Mutating a minibinder against bacterial arsenate reductase

Our target is a bacterial arsenate reductase: MTNKTIYFLCTGNSCRSQMAEGWAKKYLGDQWNVYSAGIEAHGLNPNAVKAMNEAGIDISVQTSDIIDPAILNNADLVVTLCGDAADKCPMTPPHVKKEHWGFDDPAKAEGTEEEKWAFFLRVRDEIGGKIAQFANAK

We start from this minibinder: ENNFEVISVERDGKTLDIELYIIDDGEVLTVSQVMNRIDMEKLYYAIKEIAEEYFKVSDNVMFLMTLSKESDGIFKVSVIPEFYNVNQ

Folding the sequences together gives this model.
Amino acid sequence: MTNKTIYFLCTGNSCRSQMAEGWAKKYLGDQWNVYSAGIEAHGLNPNAVKAMNEAGIDISVQTSDIIDPAILNNADLVVTLCGDAADKCPMTPPHVKKEHWGFDDPAKAEGTEEEKWAFFLRVRDEIGGKIAQFANAK
Amino acid sequence: ENNFEVISVERDGKTLDIELYIIDDGEVLTVSQVMNRIDMEKLYYAIKEIAEEYFKVSDNVMFLMTLSKESDGIFKVSVIPEFYNVNQ
């Protein structure tokens, strides 16, 4: 079975692209091989694991990885998630189909702990909604 | 006409740092706006040409390029040569 490959990229592969990987595995099923990476590998953020678990998705087994050139060069779709002012964003080779879905970095949210958590959940749901929309596009 | 201009090219170890001026009709852009509004294919090939000349490589290599904002209108692309697996 020859699945298409989708590669979610952000700066650190700790929050946004990890949550995108979790959502995409749910919504894209067996039709896509789903990977994520960052320019740097900052480790899987515990708040991302917690937030996704509250949405019923266990991402605790996912790893934080730097970009693999072989995956990047051969992906059917690369999605960059960098939307924060401080983000470093990977540039995609032109022969690879790309989309840019910029999201704020929830790890950099400011405010009370309650406000930061709410922001984290909002970004989680924005990413999930975008991926659900992508999965249903015809 | 062109949305970017190369300002400088500097080495930092294994990395080539290329500084760029990027604006869109006088508007100062974020990284995300550059990713969506600028001809990224043209930018990629311009950077690739510089990197190929600097590193003296072109075969079985991909340049990992990262875009970041340095200040209003000033961006940096950091370039690292990476070889990918070619089963030949």
């Amino acid at each position: 079975m020859t699945n298409k490959t989708i590669y979610f990229l952000c700066t650190g592969n700790s929050c946004r692209s990890q949550m995108a990987e979790g959502w995409a595995k749910k919504y894209l099923g067996d039709q896509w091989n789903v990977y994520s990476a960052g320019i740097e590998a900052h480790g899987l953020n515990p708040n991302a694991v917690k937030a996704m678990n509250e949405a019923g998705i266990d991402i605790s087994v996912q790893t934080s990885d730097i970009i693999d050139p072989a995956i990047l060069n051969n992906a059917d779709l690369v999605v960059t998630l960098c939307g924060d002012a401080a983000d470093k964003c990977p540039m995609t080779p032109p022969h690879v189909k790309k989309e840019h879905w910029g999201f704020d970095d929830p790890a950099k949210a400011e405010g009370t702990e309650e406000e930061k958590w709410a922001f984290f959940l909002r970004v989680r749901d924005e990413i999930g909604g975008k991926i659900a929309q992508f999965a249903n596009a015809k | 006409e062109n949305n970017f201009e190369v300002i400088s090219v500097e080495r930092d170890g294994k990395t080539l740092d290329i500084e760029l001026y990027i604006i869109d009709d006088g508007e100062v852009l974020t990284v995300s706006q550059v990713m969506n509004r600028i001809d990224m294919e043209k930018l990629y090939y311009a950077i690739k040409e510089i990197a190929e000349e600097y590193f003296k490589v072109s075969d079985n290599v991909m340049f990992l390029m990262t875009l970041s904002k340095e200040s209003d209108g000033i961006f940096k692309v950091s370039v690292i040569p990476e070889f990918y697996n070619v089963n030949q």

Every verdict on binding here, like every structure, is computed rather than measured.

The first variant combines Met35Glu, Asn36Glu, Leu64Ile and Glu82Ala. On the target, the methionine touches Thr80, Cys89 and His100, the asparagine meets His100, the leucine grazes Ile67 and Leu72, and the glutamate meets Pro69. With these applied, binding is presumably reduced. Our Glu35 forms a salt bridge with target Lys98, but both helix positions lose their packing, which the bridge may not repay.

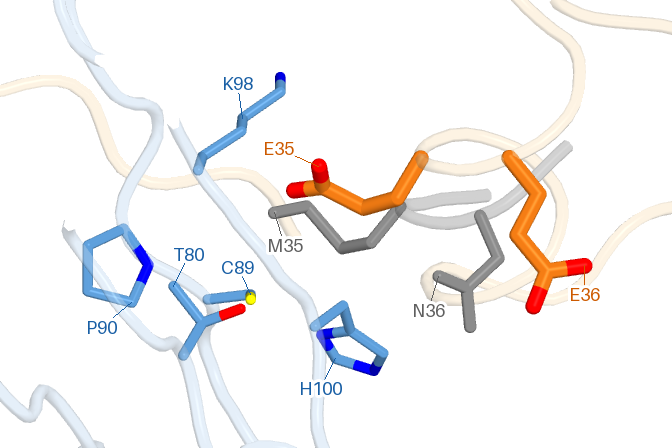
Met35Glu and Asn36Glu near target Cys89, Lys98 and His100, with old side chains gray, new ones orange and target residues blue. These views use one predicted model apiece and draw its polar contacts as dashes; the discussion ignores those that don't recur across predictions.

Back on the starting design, we try Leu64Phe and Ser68Pro, replacing that leucine and a serine beside target Lys88. The predicted effect is weaker binding. The binder shifts, its new ring meets target Ile39 and Lys88, and its hydrogen bond to target His100 disappears. Proline, lacking a backbone NH, may unsettle this third strand.

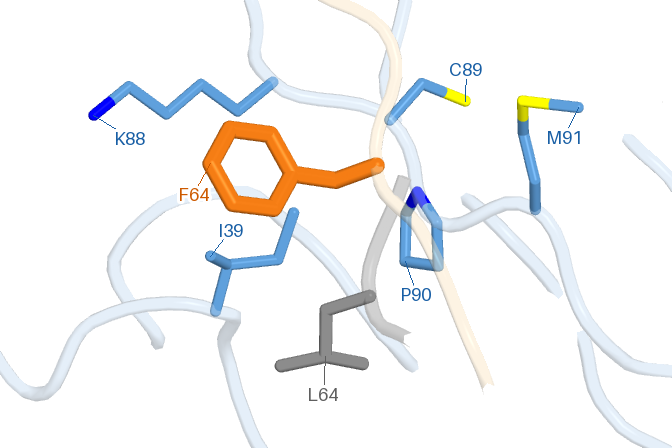
Leu64Phe near target Ile39 and Lys88, with the old binder laid onto the new pose.

Next come Asn36Arg, beside target His100, and Leu67Phe, whose leucine makes a backbone hydrogen bond to target Cys89 and rests against Met91. Judged against the working design, the pair diminishes predicted binding. Both new residues keep the same partners, so the contacts don't explain the loss.

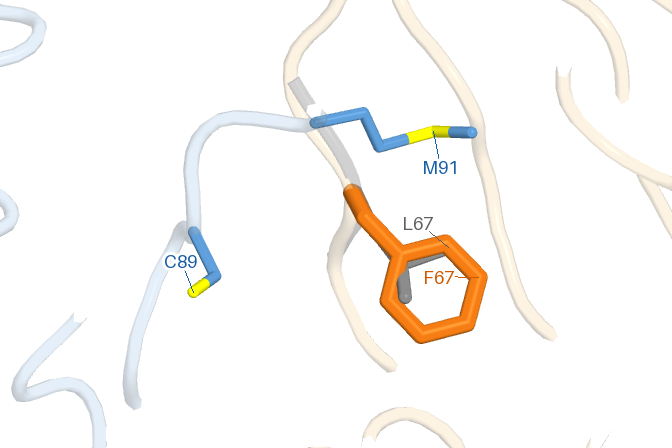
Leu67Phe beside target Cys89 and Met91.

Now take Leu64Phe, Leu67Trp, Val77Tyr and Tyr84Thr. Our Leu67 and Val77 both touch target Met91, while our Tyr84 reaches from a loop to target Asn73. Introduced together, these are a large predicted setback. The bigger rings still meet Met91, but the Asn73 contact goes, as do several from our first helix. Crowding around Met91 may be displacing that helix.

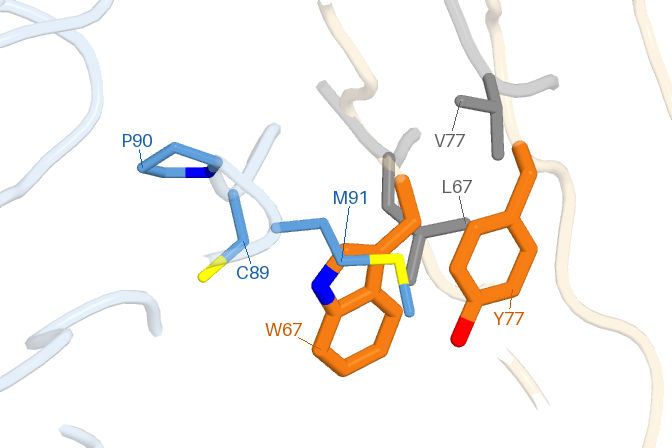
Leu67Trp and Val77Tyr near target Cys89, Pro90 and Met91.

What about Glu41Asp, Leu43His, Leu64Phe and Ser68Ala? In our second helix, Glu41 touches target Pro94 and Leu43 touches target Met91. With all four applied, binding is presumably reduced. Asp41 gains a salt bridge to target Lys98 and Phe64 meets target Ile67 and Pro69, but His43 finds no lasting partner. Losing hydrophobic cover on Met91 may outweigh the gains.

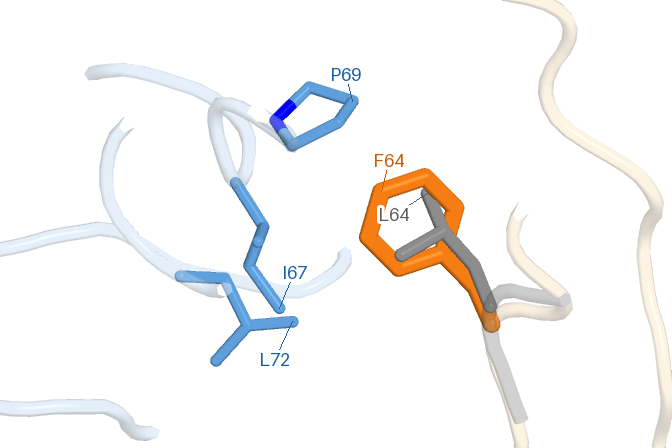
Leu64Phe near target Ile67, Pro69 and Leu72.

Ser32Arg and Tyr44Leu replace a serine hydrogen-bonded to target His100 and a tyrosine lying along the target loop from Met91 to Pro94. The expected effect is much weaker binding. The arginine trades that bond for salt bridges to target Asp84 and Asp104, and the leucine reaches target Lys98 but misses Thr92 and Pro93. New charge pairs apparently cannot replace the original fit.

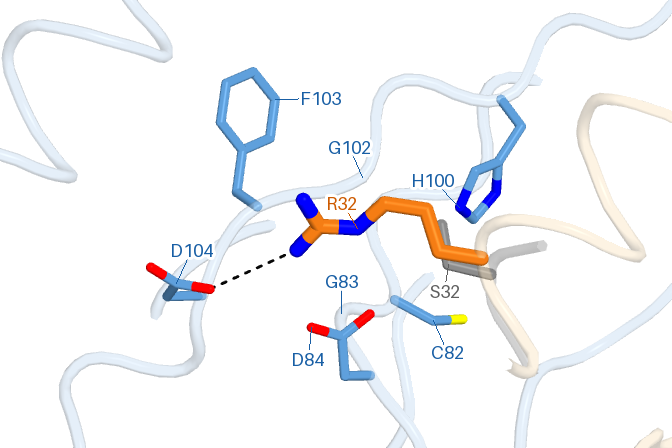
Ser32Arg near target Asp84, His100 and Asp104.

Tyr44Ser and Leu67Met change two residues that touch target Met91. Against the working design, predicted binding is about unchanged, so we leave them behind. Ser44 hydrogen-bonds to the backbone of target Thr92 and still meets Pro94, while Met67 keeps the leucine's contacts. The new bond may offset the missing ring.

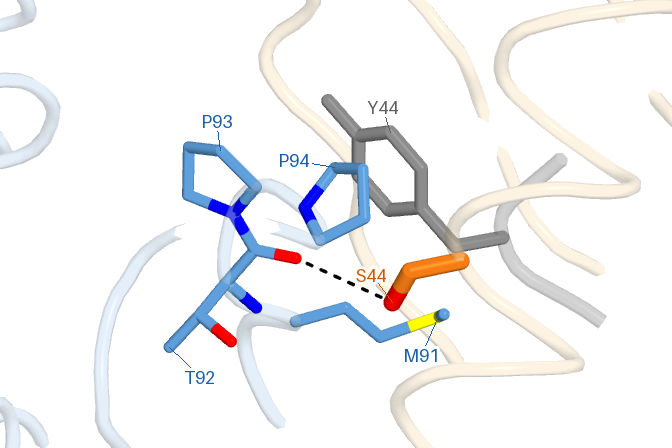
Tyr44Ser beside the target loop from Met91 to Pro94.

Consider Asp24Leu, Val31Leu, Met62Ile and Lys69Met. Our Val31 grazes target Asp87 and Cys89, our Met62 touches target Pro69 and Leu72, and the other two have no regular partner. In this binder, the set is a predicted improvement, and it becomes the working design. Leu31 settles against target Asp87, Ile62 meets target Pro69 and Asn73, Met69 brushes target Ala85, and Leu24 stays free. Closer packing may be the reason, though no single mutation can take the credit.

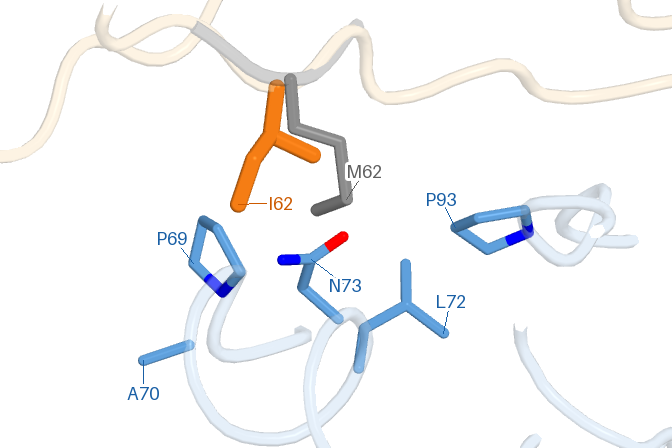
Met62Ile near target Pro69, Leu72 and Asn73.

On that background we try Glu41Gln, Tyr44Ser, Leu67Tyr and Glu82Lys. The first three sites face the target loop from Cys89 to Pro94, and the fourth touches target Pro69. With these applied, binding is predicted to be far weaker. Gln41 and Ser44 hydrogen-bond to the target backbone, Tyr67 adds target Pro90, and Lys82 keeps its partner. Since Ser44 was tolerated earlier, suspicion falls on its companions, perhaps the bulky Tyr67.

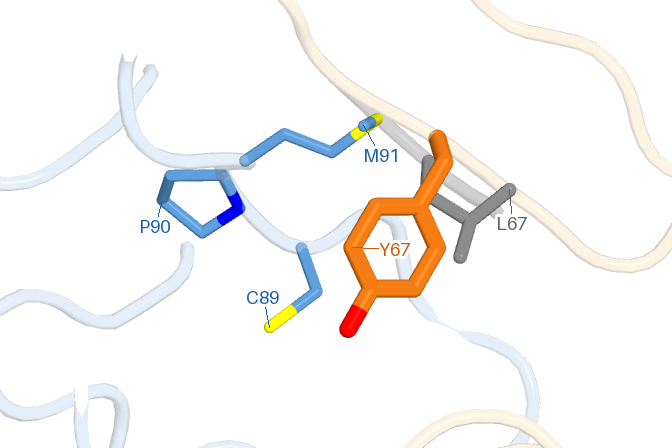
Leu67Tyr beside target Cys89, Pro90 and Met91.

Met40Gln and Tyr44Leu alter two second-helix residues resting on target Met91. The computed effect is a large drop in binding. Both newcomers touch target Lys98, but the glutamine leaves Met91 and the leucine misses target Pro93. Thinner packing on this loop is a plausible cause.

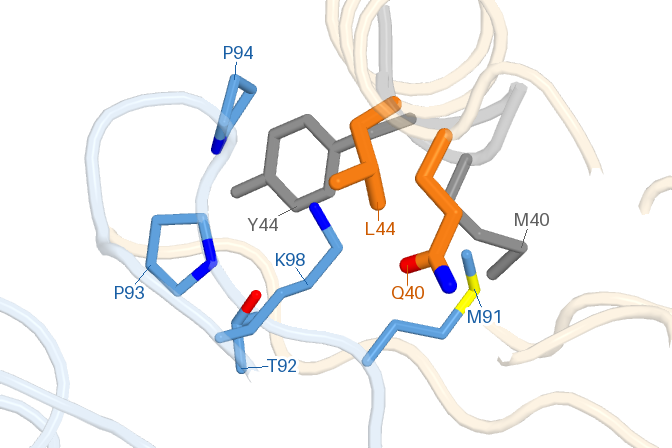
Tyr44Leu and Met40Gln near target Met91, Pro93, Pro94 and Lys98.

Ser32Asp and Glu41Asp revisit the serine bonded to target His100 and the glutamate against target Pro94. Judged against the working design, they improve predicted binding, and we carry both forward. Asp32 keeps the hydrogen bond and adds target Gly83, while Asp41 keeps Pro94 and forms a salt bridge with target Lys98. Short acidic side chains seem to add contacts without sacrificing any, although neither is tested alone.

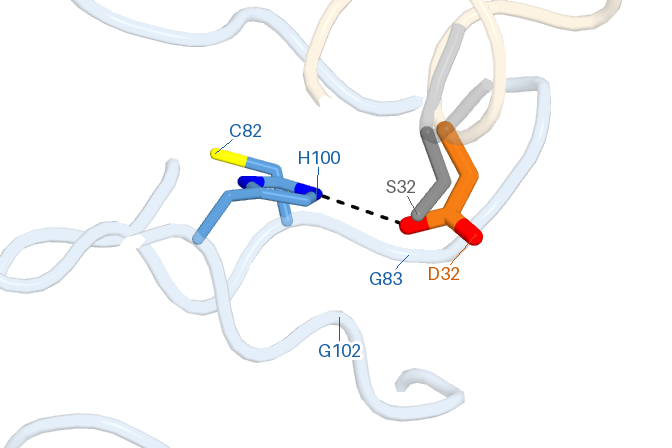
Ser32Asp near target Gly83 and His100.

Now come Asp41Ser, Tyr44Ala, Tyr45Phe and Leu67Lys. The three helix residues all touch target Pro94, and the leucine holds target Cys89 and Met91. Together, these are a severe predicted setback. The binder shifts, the salt bridge goes, and Lys67 loses the target, backbone bond included. Trimming the helix while putting charge in a hydrophobic spot probably undermines both grips on the loop.

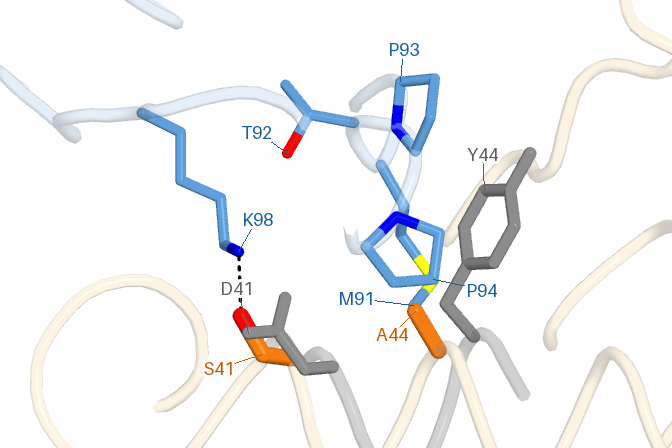
Tyr44Ala and Asp41Ser near target Met91, Pro94 and Lys98.

Asp59Lys changes a loop residue with no steady partner, and Thr66Ile a strand residue touching target Ile39 and Lys88. With both applied, binding is presumably maintained, and the working design stands. Lys59 remains free, and Ile66 keeps the same neighbours, probably because it branches much as threonine does.

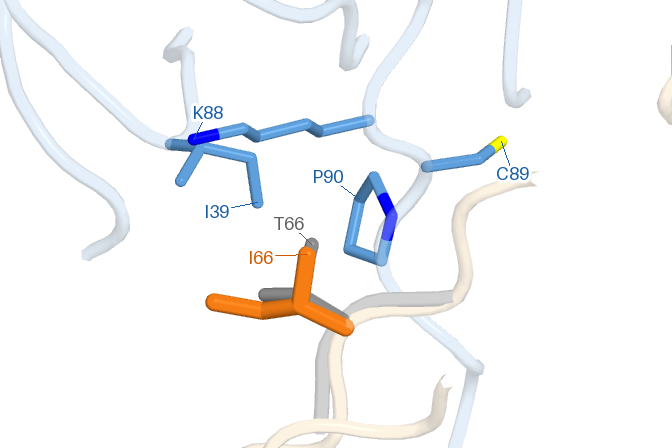
Thr66Ile beside target Ile39 and Lys88.

Glu10Val sits in our first strand and Gly73Ala in a loop, where neither original residue engages the target. Binding is expected to be neither stronger nor weaker, so we drop both. The replacements make no lasting contact either, which probably explains it.

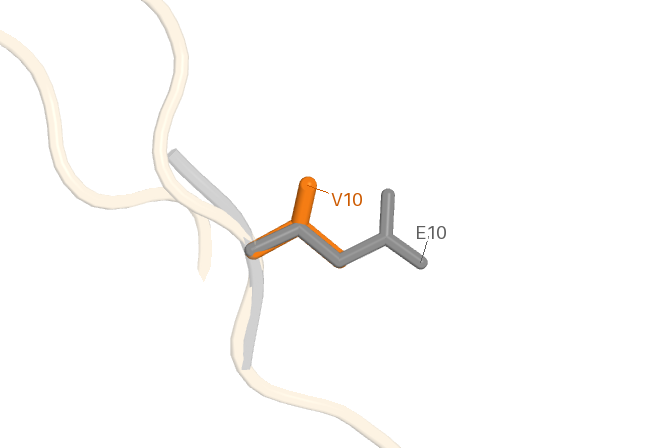
Glu10Val, with no target residue close enough to draw.

We turn to Ile23Arg, Thr66Ile, Met69Lys and Glu82Met. Our Ile23 has no partner, Thr66 touches target Ile39 and Lys88, Met69 brushes target Ala85, and Glu82 meets target Pro69. Against the working design, the set confers no clear change in predicted binding and is set aside. Our positions 66 and 82 keep their partners, and the lost brush with Ala85 seems to matter little.

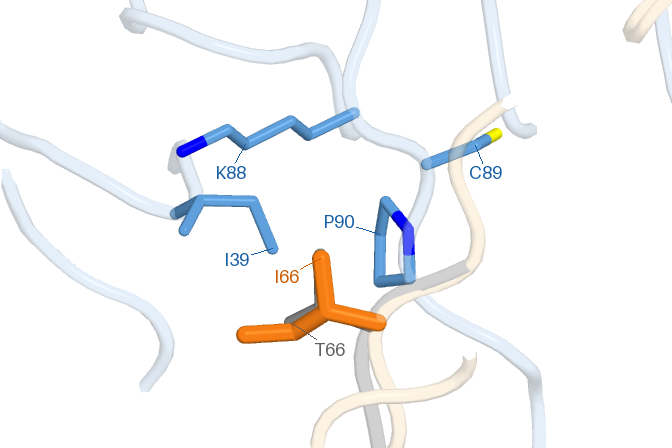
Thr66Ile near target Ile39, Lys88, Cys89 and Pro90.

Next are Asp41Glu, Ile62Leu, Val77Ile and Tyr84Trp. On the target, the aspartate pairs with Lys98, the isoleucine touches Pro69 and Asn73, the valine meets Met91, and the tyrosine now hydrogen-bonds to Asn73. Introduced here, the four are a predicted setback. Leu62 moves to target Pro93, Ile77 keeps its partner, and Trp84 covers target Pro69, Leu72 and Asn73. The salt bridge and hydrogen bond both vanish, which may explain the cost.

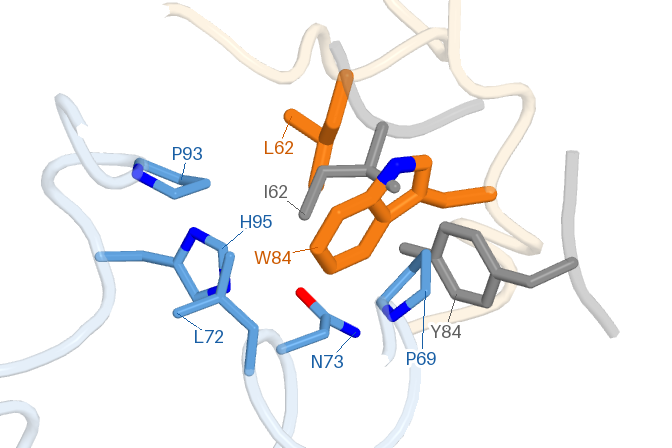
Ile62Leu and Tyr84Trp near target Pro69, Leu72, Asn73 and Pro93.

Take Asp41Ser, Ile62Ala, Leu64Phe and Met69Phe. Our Asp41 pairs with target Lys98, Ile62 and Leu64 both touch target Pro69, and Met69 brushes target Ala85. The predicted effect is weaker binding. The salt bridge goes, Ala62 loses contact, Phe64 turns to target Ile39 and Ile67, and Phe69 adds nothing. The two shortened side chains probably give up more than the rings supply.

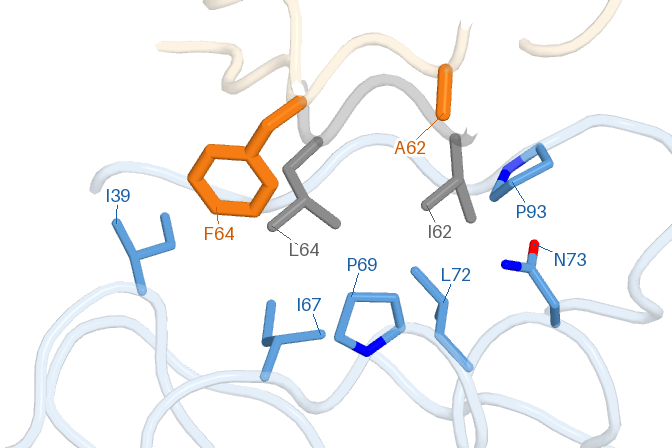
Leu64Phe and Ile62Ala near target Ile39, Ile67, Pro69 and Asn73.

The best design, predicted to bind better than the start and with a confidently modelled interface, carries Asp24Leu, Val31Leu, Ser32Asp, Glu41Asp, Met62Ile and Lys69Met: ENNFEVISVERDGKTLDIELYIILDGEVLTLDQVMNRIDMDKLYYAIKEIAEEYFKVSDNVIFLMTLSMESDGIFKVSVIPEFYNVNQ

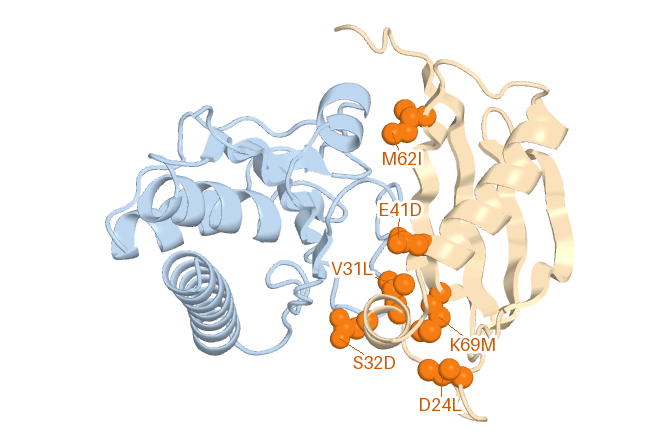
The final complex, with the target pale blue, the binder pale orange and side chains that differ from the start as orange spheres.

So what does this target want? The predictions favor a binder that grips its loop from Cys89 to Pro94. The binder's Met65 and Leu67 pair with that loop's backbone and, with its Met40, Leu43, Tyr44 and Val77, surround target Met91 with hydrophobic surface. Around that core, the predictions favor aspartate at binder position 32 for target His100, aspartate at 41 for target Lys98, branched hydrophobic residues at 31 and 62, and tyrosine at 84 for target Asn73.

They disfavor aromatic rings at binder positions 64 and 67, lysine at 67, proline at 68, polar replacements at 35, 40 and 43, and leucine or alanine at 44, though serine there is tolerated in one variant. These mutations all come in groups, so each preference remains an inference.